# Designing a minibinder for a TetR family regulator

The surface this binder covers is mostly helical and rich in acidic side chains, with nonpolar patches and a tyrosine-rich stretch among them. It belongs to a putative TetR family transcriptional regulator from Bifidobacterium tsurumiense. The binder is a helical protein of 69 residues. All structures and binding effects described here are computed, and none has been measured.

Target sequence: MTDHTDLRVIKTLDAIHSTLETMICEMDYQSISVTELCEHARINKKTFYRYYTSLDELQAEFRSEMASAYIELTKEFRFPRDIPKVSKVFFEFLESKPVYSHITCAPSYGLEQKRLADIVPDDHWKDSPALANLPASEQSLVIAYVRSMGAAIYRQWVTDGRKVPIERAIDITAILQSQGLSAMLS

Starting binder: MSKEERDIFLYLMYLFLQEIRKMEDEADASGSKEERKRVRKIGKELREYLVSGEGTRLMLALVHIVKNA

Computed backbone of the complex, before any changes:
């Protein structure tokens, strides 16, 4: 009985999350409602509210899941040394599921993009001597640069129709970040 | 994450959210407006923590523990 109940819970949670992912790709973030989600997932609202108090709670859980997947791929990287590797993983991760690319590129998801960035701690700079030599206020600017510039290049690459081969877009990102950091950090 | 790790993640989140809900329901049933207000604040803070950067890393660590158990 307990095992059967657990499997049913997992199936329902998977259906709710899969439906959310589809809807993020098809419609504006602000237009998604519990009513519409339930209609797409073919569940009643009572079933949804058994698991979540609000759509905001579900969406926050999705951000945490997405962040967890990215952390797993990047947890061993250390900056600045591994910036070329993380540039590759970043592009490939966002391309691995349509929802990841959409939430990163759609202007209506700007707050969600910020929330995703805030969830992922920057352990990649941990104990970096080059960064540690800067005042704390300057360190935050360097970290912000590295976090945001890859996303900016990715968003432009997608907006342009992915015309540049992905391997070249990755190289451009890595070169620009590495050369900028080399000039700053000596 | 693998399919298995994702399923464990979703199920662990469900269990934590259900425990928070149980706590809030008990406070509602107490009949005390002061207790209800206090517990609702704690519940809100716990929900925010679970999806914070720190909570996300904790949840990921728990997924790995459960997977390897």

The binder's first helix lies across the target from Asp6 to Glu65. Its second helix meets target Glu57, Ala60 and Ser64, and its third reaches toward Glu72 and Pro121. Each variant makes one replacement in the incumbent, the best design so far, and is compared with it. Replacements always name binder residues.

1. Phe9, in the first helix, rests against target Ser64 and Glu65. Does Phe9Leu strengthen the binder's hold on the target?

Prediction: No, binding is much weaker. The variant cannot be placed reliably on the target, so its contacts are unknown. Leucine may lack the reach or flat face needed to cover this spot.

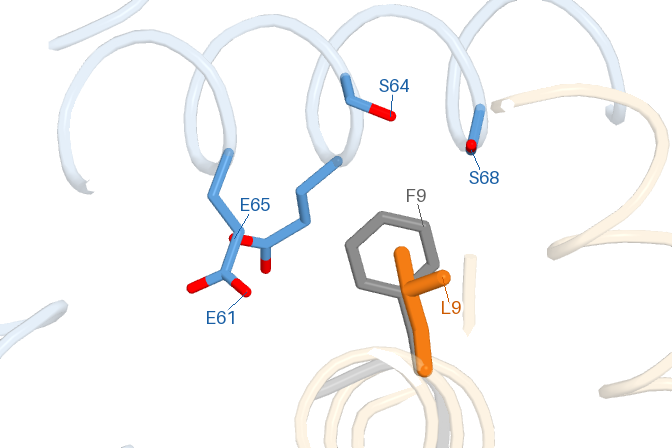
Phe9Leu, overlaid on the incumbent's pose near target Ser64 and Glu65, with the old side chain gray, the new one orange and target residues blue. In every panel, a dashed line is a polar contact in that particular model; only those that persist from model to model count as bonds in the text.

2. Arg57, in the third helix, lies against target Pro121. Does the Arg57Val variant enhance binding?

Prediction: Yes, it enhances binding, and this variant becomes the incumbent. Valine only grazes target Ile71, so new contacts do not explain the gain. A compact nonpolar residue may suit these surroundings better than a long, charged one with no salt-bridge partner.

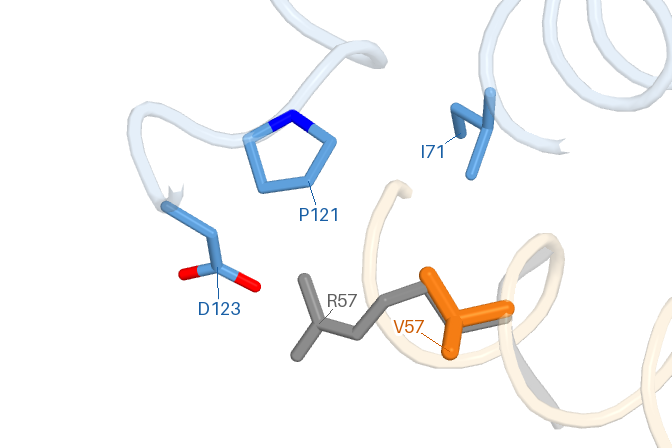
Arg57Val beside target Ile71, Pro121 and Asp123.

3. Asp7, in the first helix, touches target Ile10 and sits near the like-charged Asp14. Consider Asp7Arg. Does it raise, lower or preserve binding?

Prediction: It lowers binding sharply. Arginine leaves Ile10 and merely brushes target Glu61. Binder Arg21 also loses a hydrogen bond to the backbone of target Tyr52, and binder Thr56 no longer nestles against Ser64. Reversing the charge appears to shift the binder rather than win it a partner in Asp14.

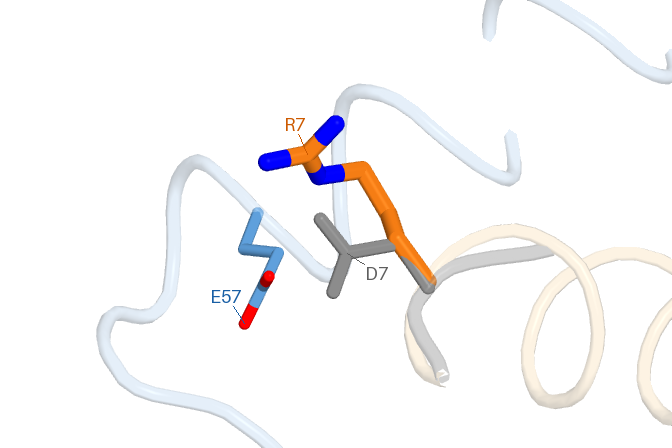
Asp7Arg with target Glu57, the old binder overlaid on the new pose.

4. Leu60, in the third helix, sits against target Ile71 and Glu72. Would Leu60Arg strengthen the binder's grip?

Prediction: No, it greatly weakens the grip, and no dependable pose emerges. Although Glu72 offers an opposite charge, leucine's nonpolar fit against Ile71 probably matters more.

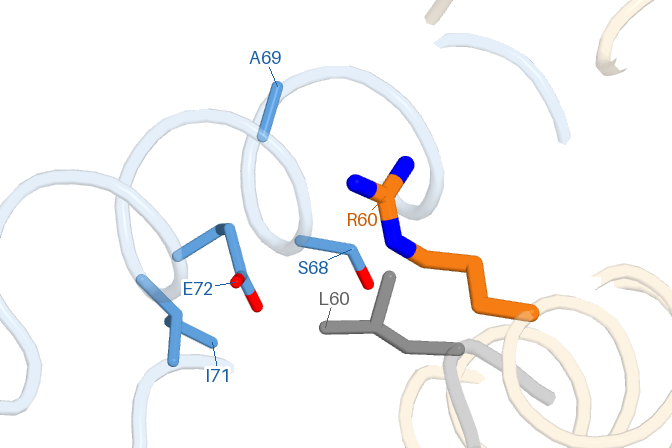
Leu60Arg among target Ser68, Ala69, Ile71 and Glu72.

5. Arg6, in the first helix, forms salt bridges with target Asp14, Glu21 and Glu65, close to the like-charged Lys97. What is the expected outcome of Arg6Gln relative to the incumbent?

Prediction: Binding is likely impaired. Glutamine gives up the salt bridges and keeps only faint contact with Glu65. Binder Lys3 pairs with Asp14 instead and Val57 meets Pro121, while binder Tyr14 loses target Leu13 and Arg21 loses Tyr52. With so much moving, the lost charge cannot be singled out as the cause.

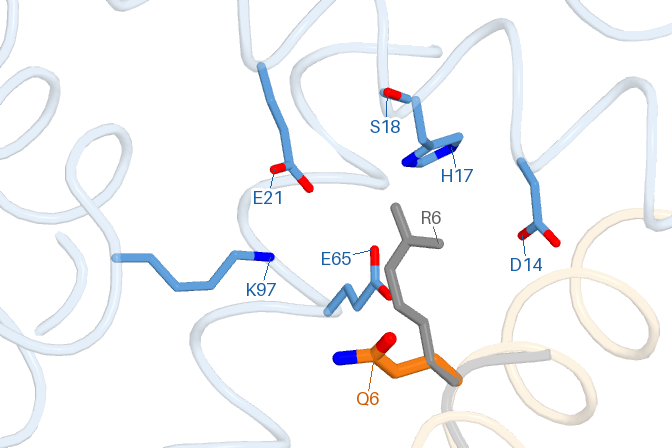
Arg6Gln near target Asp14, Glu21, Glu65 and Lys97.

6. The incumbent's Phe9 still covers target Ser64 and Glu65. Is Phe9Pro a gain-of-affinity replacement?

Prediction: No, it reduces affinity severely, and the binder's placement becomes uncertain. Proline has little reach and cannot donate a backbone hydrogen bond, so it probably both uncovers this patch and distorts the first helix.

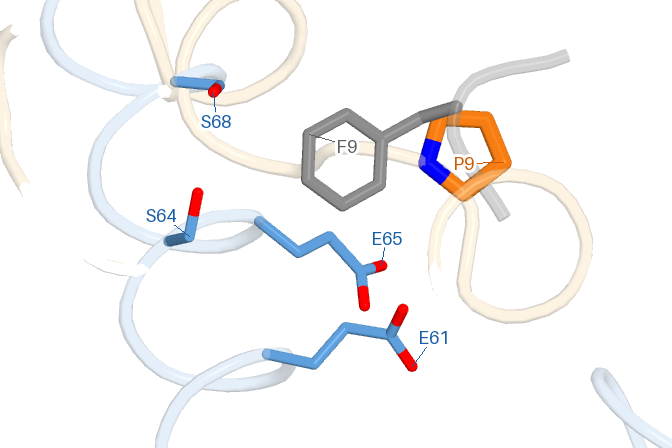
Phe9Pro, overlaid on the incumbent's pose beside target Ser64 and Glu65.

7. At the same contact with target Ser64 and Glu65, does Phe9Arg strengthen the binder's hold?

Prediction: No, binding stays roughly where it is, and Phe9 is retained. Arginine lies against both residues and hydrogen-bonds to Ser64. Binder Leu10 gains contact with target Asp14, while Arg21 loses its bond to Tyr52. Taken with leucine and proline, this suggests that the position needs a large side chain with a flat end, aromatic or not.

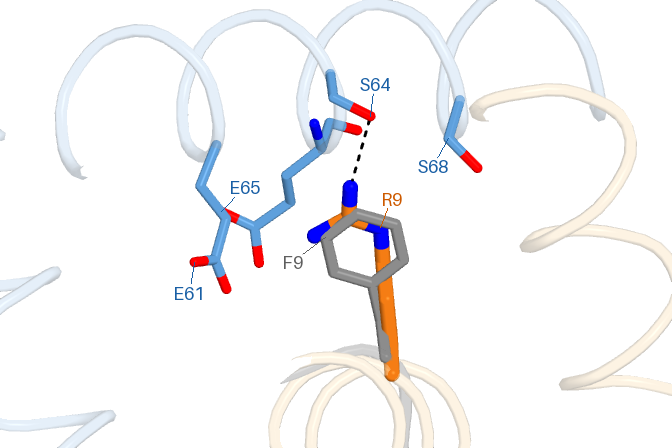
Phe9Arg with target Glu61, Ser64, Glu65 and Ser68.

8. Arg21, in the first helix, hydrogen-bonds to the backbone of target Tyr49, Arg50 and Tyr52. Does the Arg21Asp variant enhance binding?

Prediction: No, it reduces binding markedly, and the model finds no trustworthy arrangement for the pair. Arginine donates hydrogen bonds to backbone carbonyls. Aspartate is short, negative and unable to donate, so it probably removes an anchor.

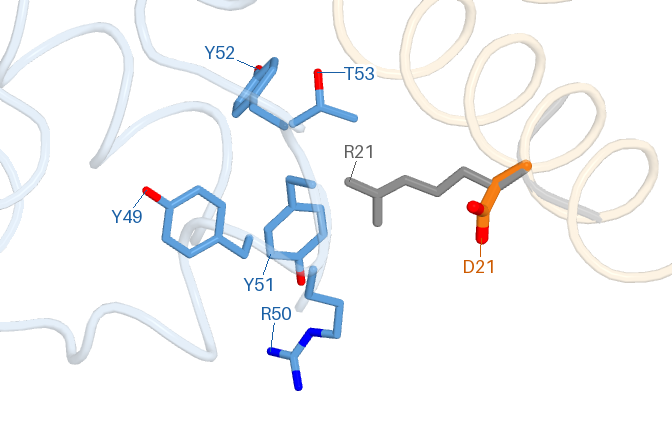
Arg21Asp, overlaid on the incumbent's pose beside target Tyr49 through Thr53.

9. Binder Leu60 remains against target Ile71 and Glu72. Consider Leu60Gln. Does it raise, lower or preserve binding?

Prediction: It lowers binding greatly, again without a reliable pose. Glutamine is neutral and close to leucine in size, which suggests that polarity is unwelcome here even without added charge or much extra bulk.

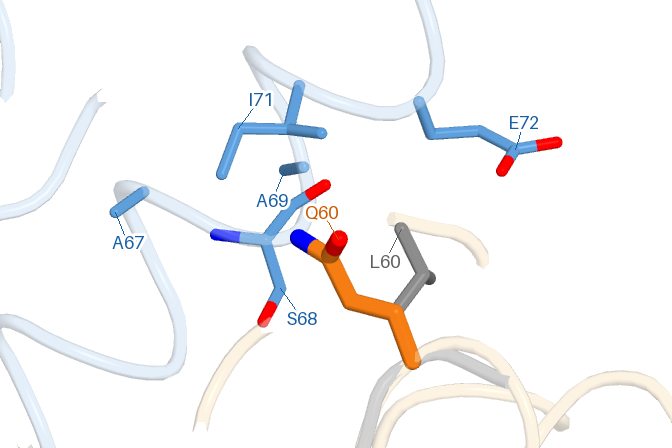
Leu60Gln, overlaid on the incumbent's pose near target Ser68, Ile71 and Glu72.

10. Binder Arg21 still holds the backbone of target Tyr49, Arg50 and Tyr52. Would Arg21Gln strengthen the grip?

Prediction: No, the grip is far weaker. Glutamine makes no lasting contact with the target. Unlike aspartate it can donate hydrogen bonds, so the site seems to need arginine's length, its charged tip or both.

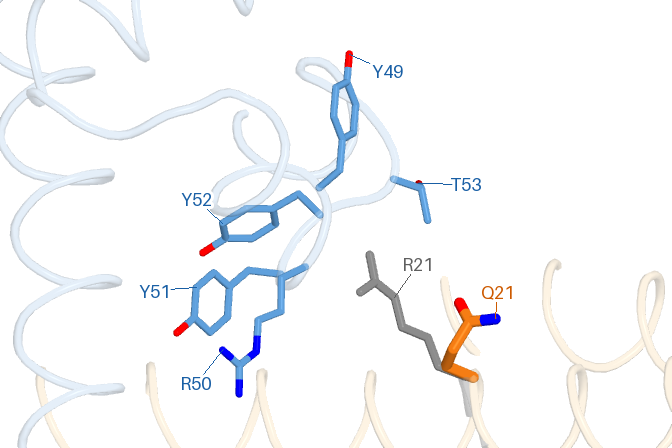
Arg21Gln beside target Tyr49, Arg50 and Tyr52.

11. Leu17, in the first helix, leans on target Glu57. What is the expected outcome of Leu17Arg relative to the incumbent?

Prediction: Binding is likely improved, and this variant takes over as incumbent, keeping Val57. Arginine lies along target Tyr52 and Glu57, hydrogen-bonds to the backbone of Tyr51 and forms a salt bridge with Glu61. Binder Arg21 gives up its bond to Tyr52. The gain plausibly comes from keeping the old contact while adding polar interactions that leucine cannot make.

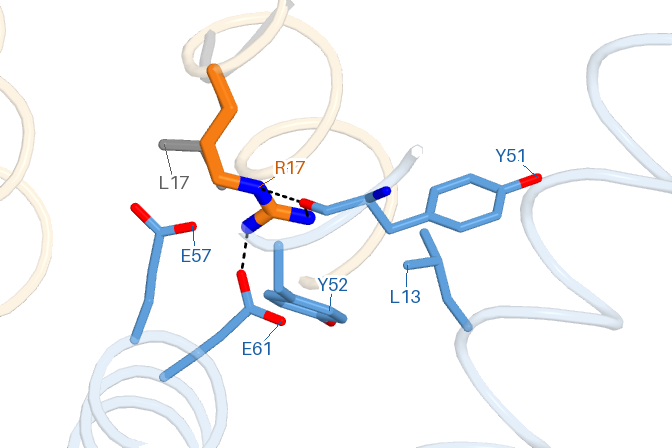
Leu17Arg among target Tyr51, Tyr52, Glu57 and Glu61.

12. In the new incumbent, Asp7 touches target Ile10. Is Asp7Glu a gain-of-affinity replacement?

Prediction: No, affinity is essentially unchanged, and Asp7 stays. Glutamate keeps the charge and the Ile10 contact. The position apparently accepts a little more length, though not the larger, positive arginine.

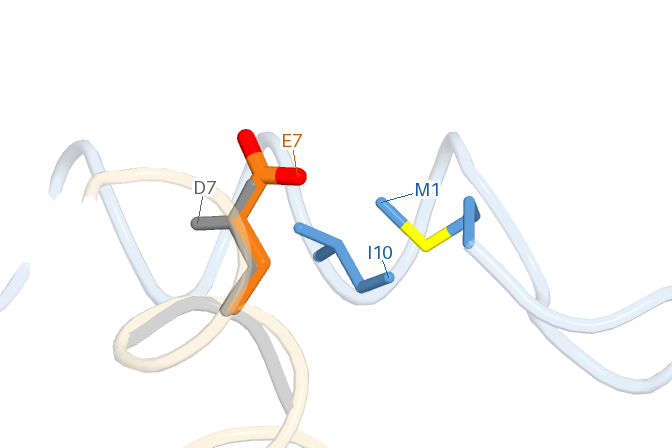
Asp7Glu near target Met1 and Ile10.

13. Binder Leu60 continues to touch target Ile71 and Glu72. Does Leu60Lys strengthen the binder's hold?

Prediction: No, binding gets weaker. Lysine keeps both contacts and adds a salt bridge with Glu72, but it also approaches the positive target Lys75. Repulsion may contribute, although the losses with arginine and neutral glutamine point to a general preference for a nonpolar residue.

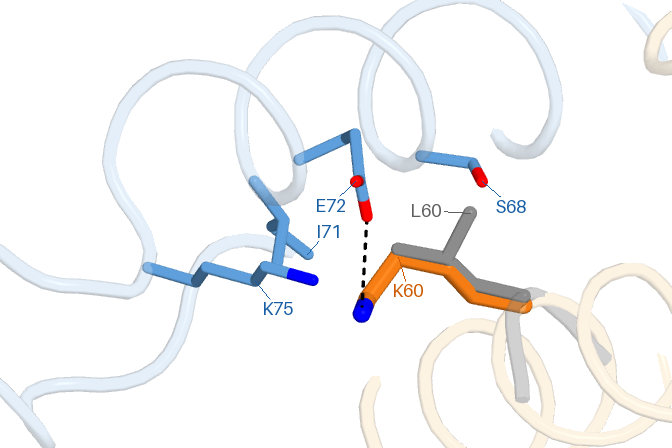
Leu60Lys with target Ile71, Glu72 and Lys75.

14. Binder Arg6 retains its salt bridges with target Asp14, Glu21 and Glu65. Does the Arg6Ala variant enhance binding?

Prediction: No, binding is about the same, and Arg6 is kept. Alanine scarcely reaches Glu65. As with glutamine, binder Lys3 pairs with Asp14 and binder Tyr14 loses target Leu13. The arginine's salt bridges therefore seem dispensable, and the contacts do not clearly explain why glutamine loses ground while alanine does not.

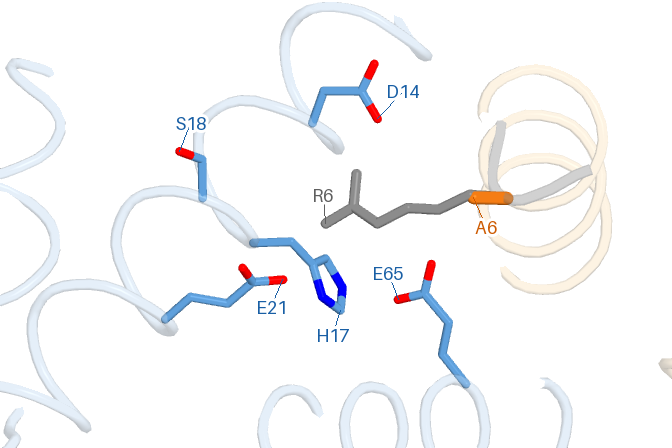
Arg6Ala near target Asp14, Glu21 and Glu65.

15. Binder Arg17 bonds to the backbone of target Tyr51, pairs with Glu61 and touches Tyr52 and Glu57. Consider Arg17Tyr. Does it raise, lower or preserve binding?

Prediction: It lowers binding. Tyrosine still rests on Tyr52 and Glu57, but the hydrogen bond and salt bridge disappear. Like the comparison with leucine, this suggests that arginine's advantage lies in its polar interactions.

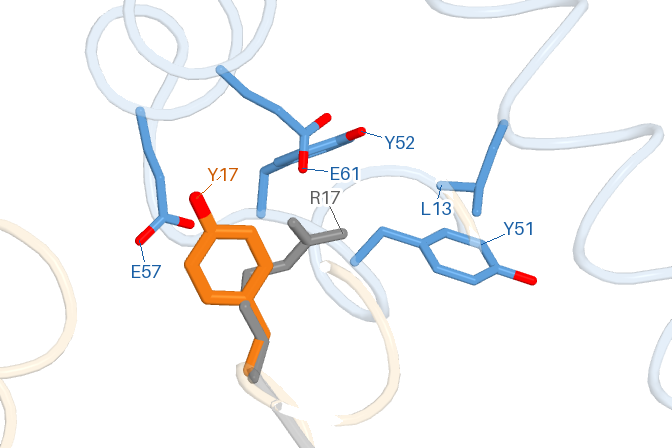
Arg17Tyr among target Tyr51, Tyr52, Glu57 and Glu61.

16. Tyr14, in the first helix, sits against target Val9, Leu13 and Tyr51. Would Tyr14Phe strengthen the grip?

Prediction: No, binding stays roughly level, and Tyr14 remains. Phenylalanine keeps Val9 and Tyr51 but loses Leu13. The ring probably does most of the work on this nonpolar patch, with little help from the hydroxyl.

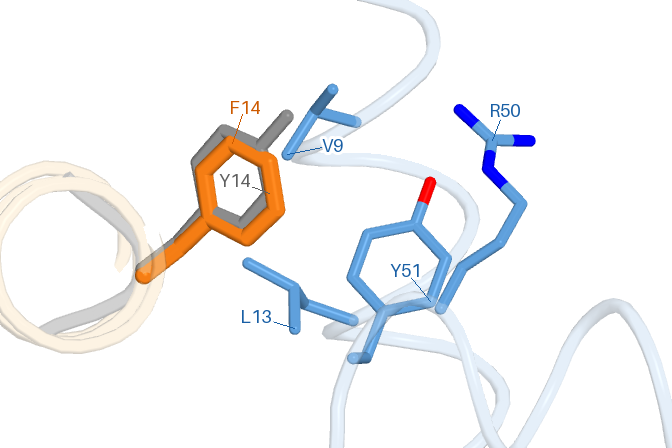
Tyr14Phe with target Val9, Leu13 and Tyr51.

17. Ser52, in a binder loop, lightly brushes target Ile119. What is the expected outcome of Ser52Asp relative to the incumbent?

Prediction: Binding is likely impaired. Aspartate forms a salt bridge with target Lys114, binder Phe9 and Val51 gain contact with Glu61, and binder Arg47 meets Thr53. These additions do not account for the decline, though the new charge may disturb the loop or the binder's seating.

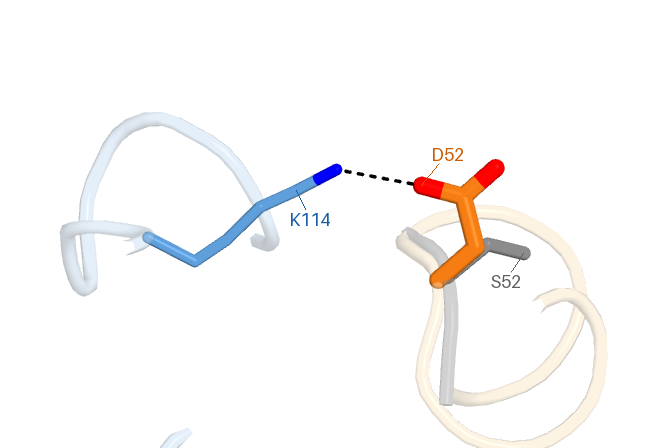
Ser52Asp with target Lys114.

The best design overall is variant 11, which carries Arg57Val and Leu17Arg. It is predicted to bind far better than the starting design, and its interface is modelled with confidence.

Final binder: MSKEERDIFLYLMYLFRQEIRKMEDEADASGSKEERKRVRKIGKELREYLVSGEGTVLMLALVHIVKNA

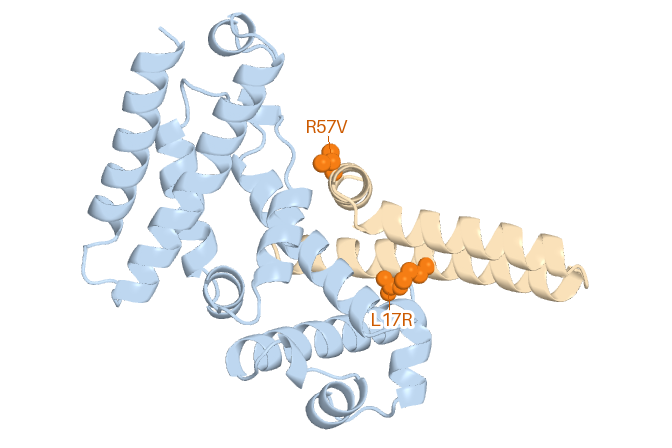
The final complex, with the target pale blue, the binder pale orange and the side chains that differ from the start shown as orange spheres.

For this target, the predictions favor a binder anchored at positions 9, 17, 21 and 60. Arginine suits both 17 and 21, where it reaches the target backbone from Tyr49 to Tyr51 and, from 17, pairs with Glu61. Position 9 needs a large side chain over target Ser64 and Glu65, with phenylalanine and arginine comparable. Position 60 prefers nonpolar leucine against target Ile71. Away from these anchors, valine is favored over arginine at 57, either tyrosine or phenylalanine serves at 14, either acid serves at 7, and alanine can stand in for arginine at 6.

The predictions argue against leucine or proline at 9, aspartate or glutamine at 21, polar residues at 60, and giving up Arg17 for tyrosine or leucine. They also disfavor arginine at 7, glutamine at 6 and aspartate at 52. Although the target surface is acidic, positive charge is not favored everywhere, and an added salt bridge does not by itself improve predicted binding.